# Side-chain swaps in a minibinder against Alteromonadaceae pullulanase

The target is a pullulanase from Alteromonadaceae: MKLRAFLATCLTTTLLLAGCASQPTQVPEEDRSEYLYLRGSFTWFDAEDDYKVEKVAGQLYKTTVELVADGQAYEFKFADESWSRGRNCGYANKNQDEVVEIGNKVKANCGAKFEFFRFTPKESGKYDFFIDYGQSEQSPSIWISAYQPDLIDKVVDPIKNNMPDL

The starting minibinder is: GESEAERRLRDHLEARAMQRRFRDALVALQALRDEKERGDLGNEEERRRIKEEAKRTLEYLRDYLRRKGSKKPEPLADMVALYASL

Backbone model:
Amino acid sequence: MKLRAFLATCLTTTLLLAGCASQPTQVPEEDRSEYLYLRGSFTWFDAEDDYKVEKVAGQLYKTTVELVADGQAYEFKFADESWSRGRNCGYANKNQDEVVEIGNKVKANCGAKFEFFRFTPKESGKYDFFIDYGQSEQSPSIWISAYQPDLIDKVVDPIKNNMPDL
Amino acid sequence: GESEAERRLRDHLEARAMQRRFRDALVALQALRDEKERGDLGNEEERRRIKEEAKRTLEYLRDYLRRKGSKKPEPLADMVALYASL
């Protein structure tokens, strides 16, 4: 009788110890610059190292792209290499979020399947593409700004400088 | 003949057209993957047509990128892997 109770106690103790070792005390903040890319016309929709997002601050990320203004929209998403669910961020609402214009923020859906954003630059040059998870991880904000080319022009004529800017 | 600037514009516009064709193939294959994951296969003949068109598009685009000097060992590899999974 005593030996049977002893063996059962040892097995139970072993299982309990394994379970207790798995408790997390702090989850590290997710750094999306480790896996997220700007993928679009200009990358042939591939995940290219030069188009991996960089962390700006907090949960704000950006990628800088040089575009030719040819009158046609560039199509893009933010996504990981595998287009994983939750990491495949296209437009949230077609009528409100598909077309990105300088000076406007739109909302993403990170479970997107076919919802490519569209951007038609009015001038050739560099553009910063932003994604910000600060308000919502499921529906981050997207916007595009012209790369800041010359601070002197903005100081001299602030009224004429109606273009969206950082 | 054709000037350097005219050639650059023509090559740029050609690349833009190829990028749109690739995007259409990508969308079509992602839709087939999502149908398979839900178990909603629909019309088998239409699925086969979409896969075959995507295969021809991918082969053409790989050759195009190789001719334009792509140094990637497997250009469009993620798209090829998506195709192979279907």

Every structure and outcome here is a computed prediction, with no measured affinity behind it.

## Helices 3 and 1

The first variant, M79S in binder helix 3, ranks better than the start and becomes the working design. The methionine has no stable contact with the target, and the serine only grazes target D46. Farther off, binder R33 gains hydrogen bonds to the backbone of target S82 and W83, while binder D78 comes near the like-charged target D46. The benefit may be indirect, with the smaller side chain letting the binder settle differently.

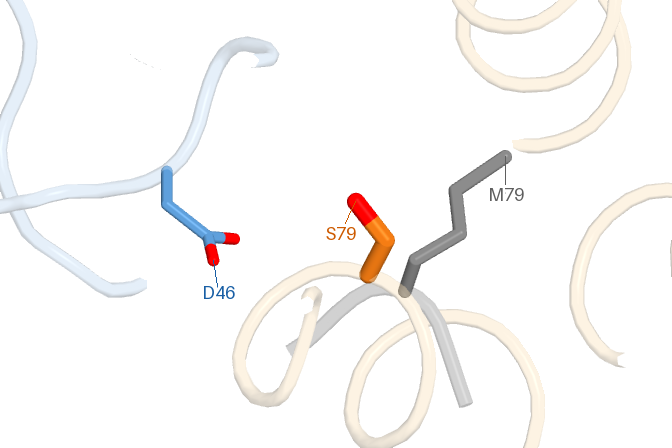
M79S beside target D46, with the old side chain in gray, the new one in orange and the target in blue. The close-ups each come from a single predicted structure, whose polar contacts are dashed; a bond that most other predictions lack is treated as absent in the text.

R33D, in helix 1, makes predicted binding far weaker, so the arginine stays. Aspartate loses the hydrogen bonds to target S82 and W83, and the binder's salt bridges from K72 to target D46 and from D78 to target R39 also go. A short, acidic side chain is probably a poor substitute for a long one that can donate hydrogen bonds to backbone carbonyls.

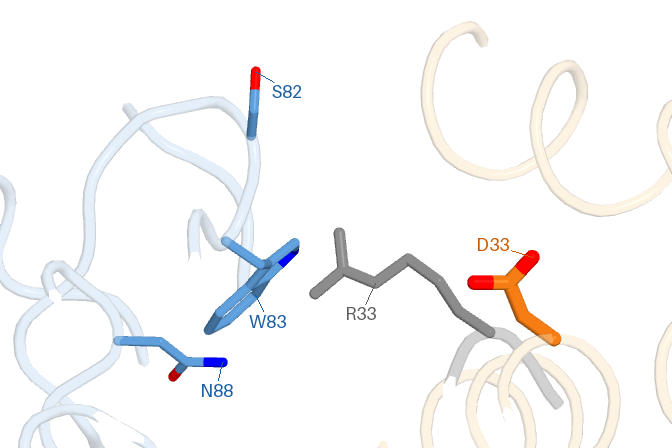
R33D with target S82, W83 and N88.

R16V ranks far worse and is dropped. On the same helix, binder R16 forms a salt bridge with target D70, hydrogen-bonds to the backbone of target A73 and lies against target Y74. Valine merely brushes target Q72, and binder R20 loses its hydrogen bond to that residue. The site appears to need reach and polar chemistry that valine lacks.

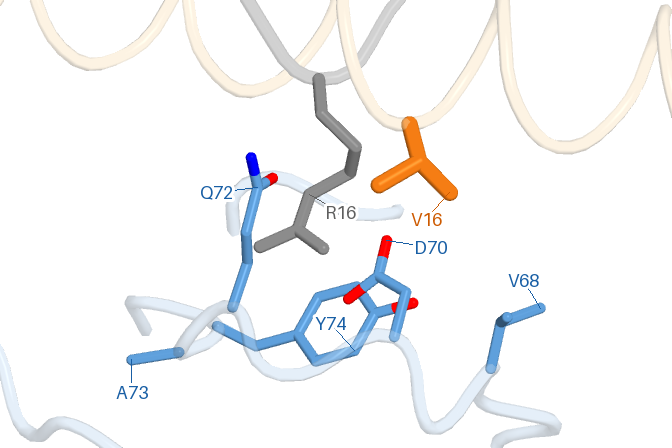
R16V among target D70, Q72, A73 and Y74.

D34Q leaves the ranking about where it was and is not kept. The aspartate's salt bridge with target K113 gives way to a glancing contact with target F114, while binder Q30 comes to rest on target W83. Either that ion pair contributes little, or small rearrangements make up for it.

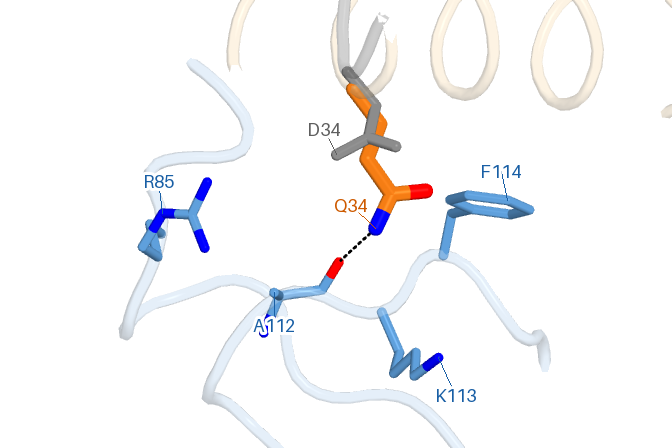
D34Q near target K113 and F114.

With Q30M, predicted binding is stronger, and the swap joins M79S in the working design. Glutamine hydrogen-bonds to target K77, whereas methionine nestles among target W83, F114 and F116. A flexible, nonpolar side chain plausibly suits this aromatic cluster better than an amide does. Other gains may contribute: binder L76 now meets target W44, and the backbone of binder A77 and D78 hydrogen-bonds to target D46.

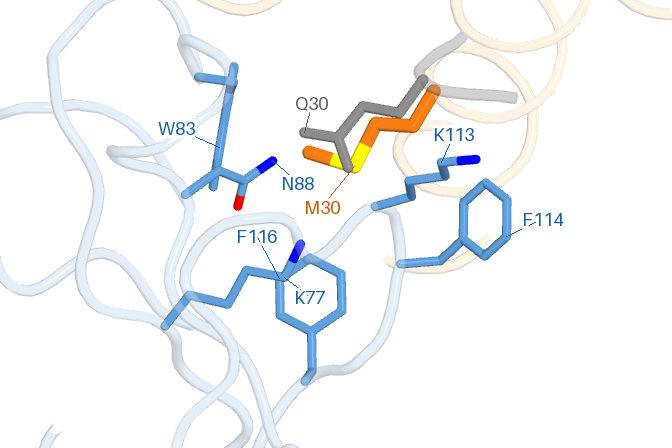
Q30M with target K77, W83, F114 and F116.

## Helix 2 and the loop after it

K71D makes no real difference to the score, and the lysine stays. Neither side chain engages the target steadily from this binder loop, which probably explains why even a charge reversal is tolerated. Binder L76 slips off target W44 at no evident cost.

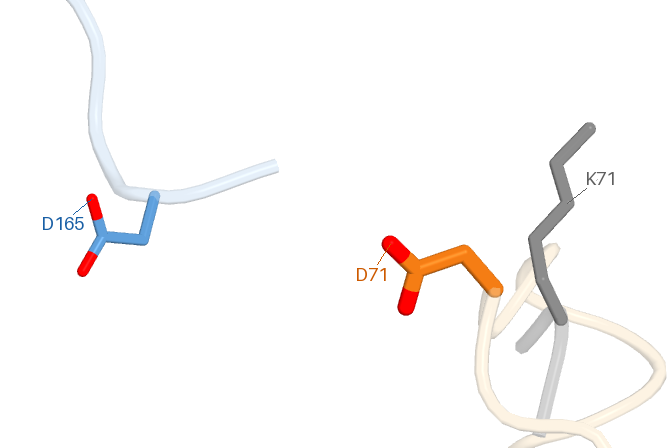
K71D with target D165.

Y64F, in helix 2, ranks level with the working design and is not adopted. Both rings sit against target W44, suggesting that the tyrosine hydroxyl adds little.

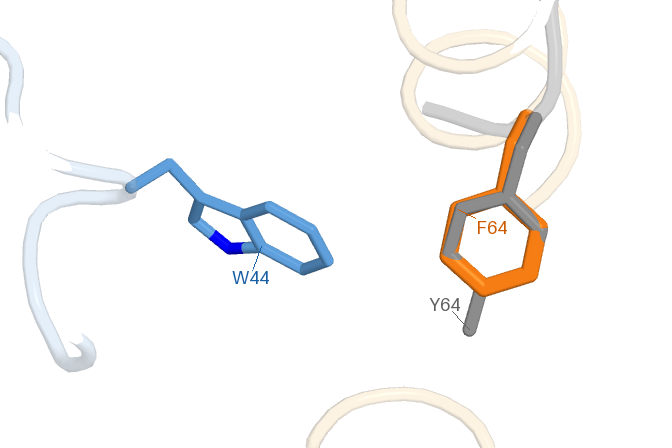
Y64F beside target W44.

Predicted binding is essentially unchanged by P73V. Neither residue makes a lasting target contact, and the modelled loop seems not to depend on proline's rigidity here. The working design keeps P73.

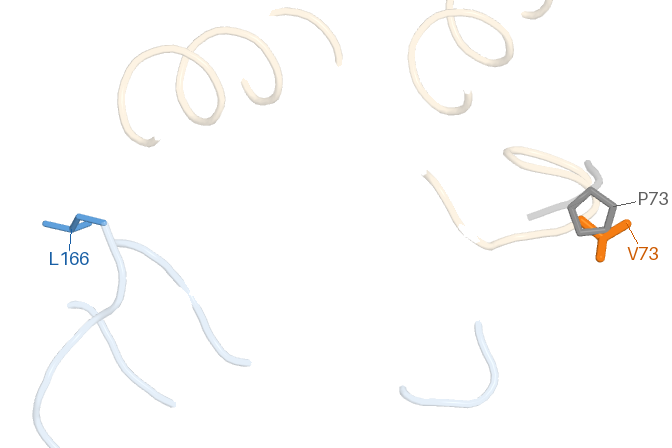
P73V with target L166.

## Helix 1 opposite target W83 and F114

R33K ranks about the same, so the arginine remains. Lysine keeps the hydrogen bond to the backbone of target W83 but gives up the one to target S82. Set beside the aspartate result, this suggests that a long, positively charged donor is enough for this target loop.

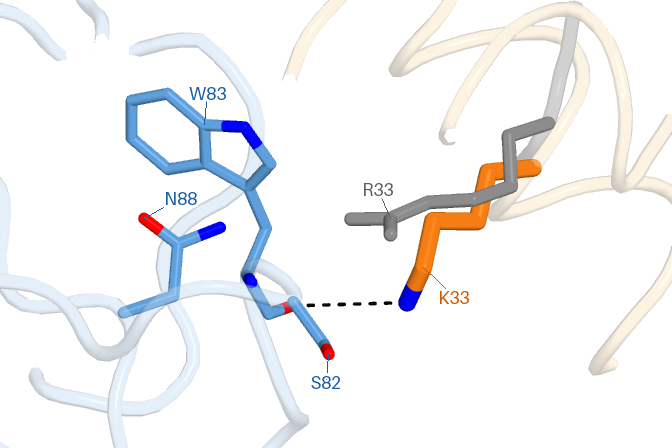
R33K with target S82, W83 and N88.

The score hardly moves with D34E, which is left out. Glutamate reproduces both the packing and the salt bridge with target K113. Since glutamine is tolerated too, neither length nor charge seems decisive at binder position 34.

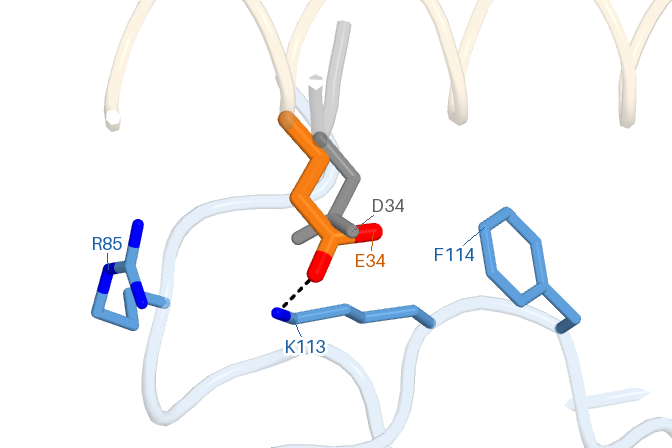
D34E near target R85, K113 and F114.

A31W is on a par with the working design and is not carried forward. Alanine already touches target F114, and tryptophan finds no further partner. There seems to be room for a large ring here, but no reward for it.

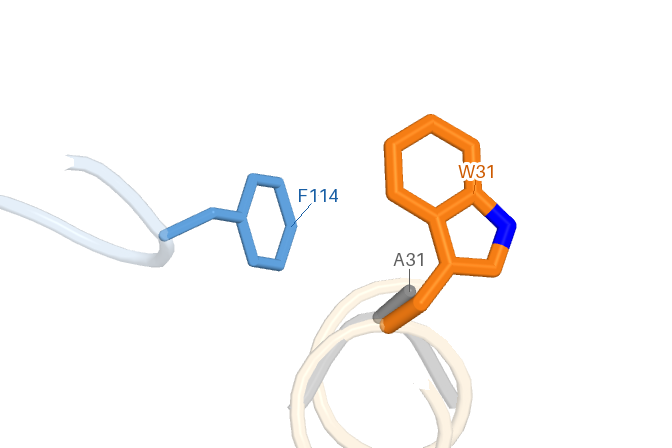
A31W beside target F114.

R33F is inferior by the score and is discarded. Phenylalanine cannot donate the hydrogen bonds to target S82 and W83, and it finds no stable contact in their place, despite the nearby tryptophan. Binder M30 also loses target F116, and the backbone bonds from binder A77 and D78 to target D46 disappear. Bulk alone apparently cannot replace a donor.

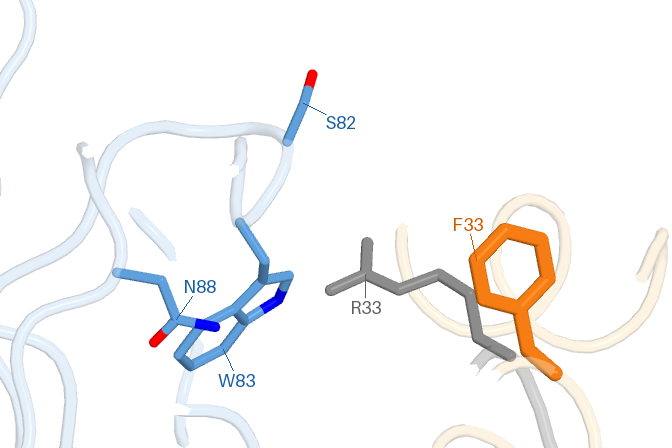
R33F with target S82, W83 and N88.

## Along helix 1 and around target W44

R16H gives far weaker predicted binding, and the arginine is retained. Histidine rests against target Q72 and Y74, but the salt bridge to target D70 and the hydrogen bonds to the backbone of target Q72 and A73 are gone. Histidine is shorter and mostly neutral, so together with valine it points to arginine's charge and reach as what matters, more than packing.

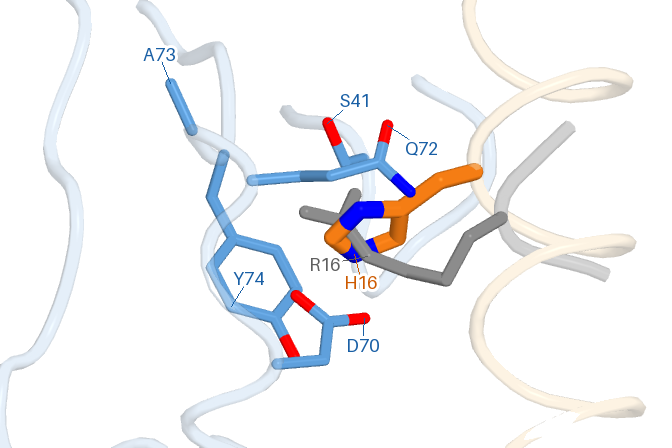
R16H among target D70, Q72, A73 and Y74.

F22A is superior by the score and enters the working design. The phenylalanine in helix 1 presses against target W44 and F45, which alanine only skims. Binder M30 also loses its contact with target F116, and binder D78 its packing against target D46. These losses do not explain the gain. The ring may crowd this part of the interface, but that is conjecture.

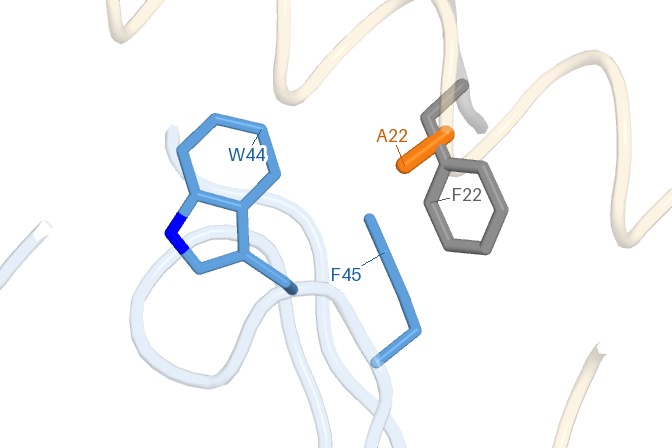
F22A beside target W44 and F45.

A31E ranks neither better nor worse, so the alanine stays. Glutamate leans on target F114 just as alanine and tryptophan do, suggesting that this contact is largely indifferent to size and charge.

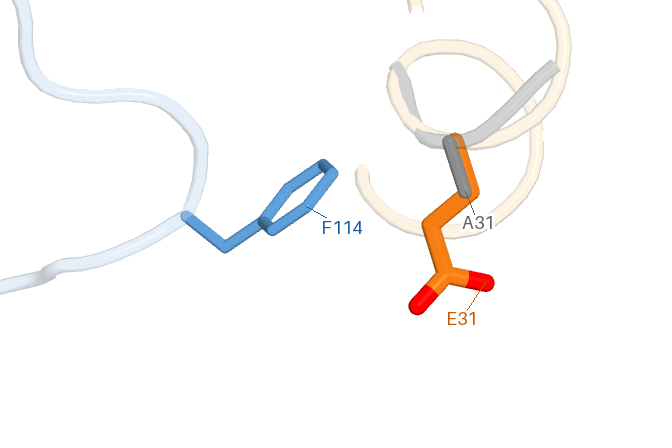
A31E beside target F114.

L76Y, in the loop before helix 3, ranks worse and is set aside. Leucine lies against target W44 while its backbone hydrogen-bonds to target D46. Tyrosine keeps that bond, but moves its packing to D46 and hydrogen-bonds to the backbone of W44. The whole binder shifts: its A15 reaches target W44, and its K72 trades a salt bridge with target E48 for contacts with target D46 and A47. Binder M30 leaves target F114, and binder A77 loses its bond to target D46. The larger, more polar ring probably forces a less favorable fit.

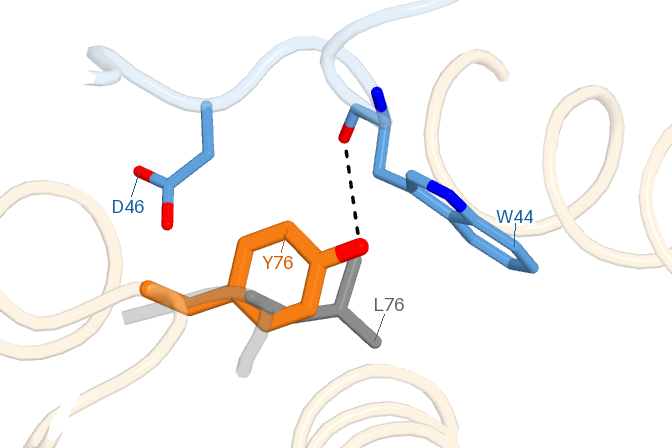
L76Y with target W44 and D46.

## What the target wants from a binder

The best design overall carries F22A/Q30M/M79S, ranks far better than the start and has a confidently predicted interface.

Its sequence is: GESEAERRLRDHLEARAMQRRARDALVALMALRDEKERGDLGNEEERRRIKEEAKRTLEYLRDYLRRKGSKKPEPLADSVALYASL

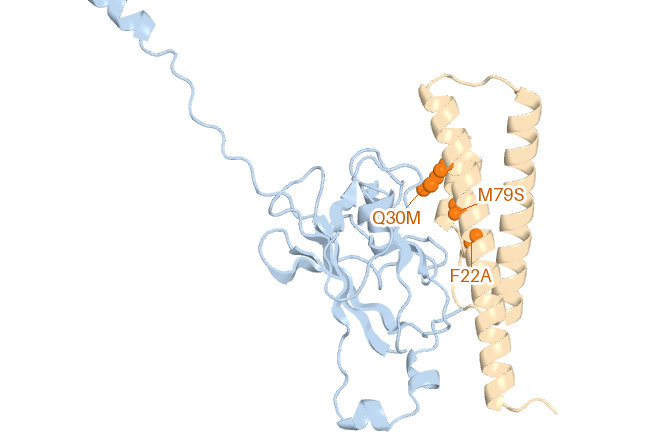
The final complex, with the target in pale blue, the binder in pale orange and the side chains that differ from the start as orange spheres.

The predictions favor long, positively charged hydrogen-bond donors at binder positions 16 and 33. Position 16 prefers arginine, which engages target D70 and the backbone at A73. Position 33 takes arginine or lysine to reach the target backbone at W83. Between them, methionine is favored over glutamine at position 30, against target W83 and F114. Small residues are preferred at 22 and 79, alanine and serine respectively, for reasons the contacts leave open.

In the final model, binder M18, Q19, Y64, L65 and L76 surround target W44. Phenylalanine serves equally well at 64, while leucine outranks tyrosine at 76. Salt bridges link binder R23 to target E75, binder K72 to target D46 and E48, and binder D78 to target R39, though no swap tests them directly.

Binder positions 31, 34, 71 and 73 tolerate the swaps tried without gaining from them. The predictions argue against short or neutral residues at 16, acidic or nonpolar aromatic ones at 33, and bulky rings at 22 and 76 beside target W44.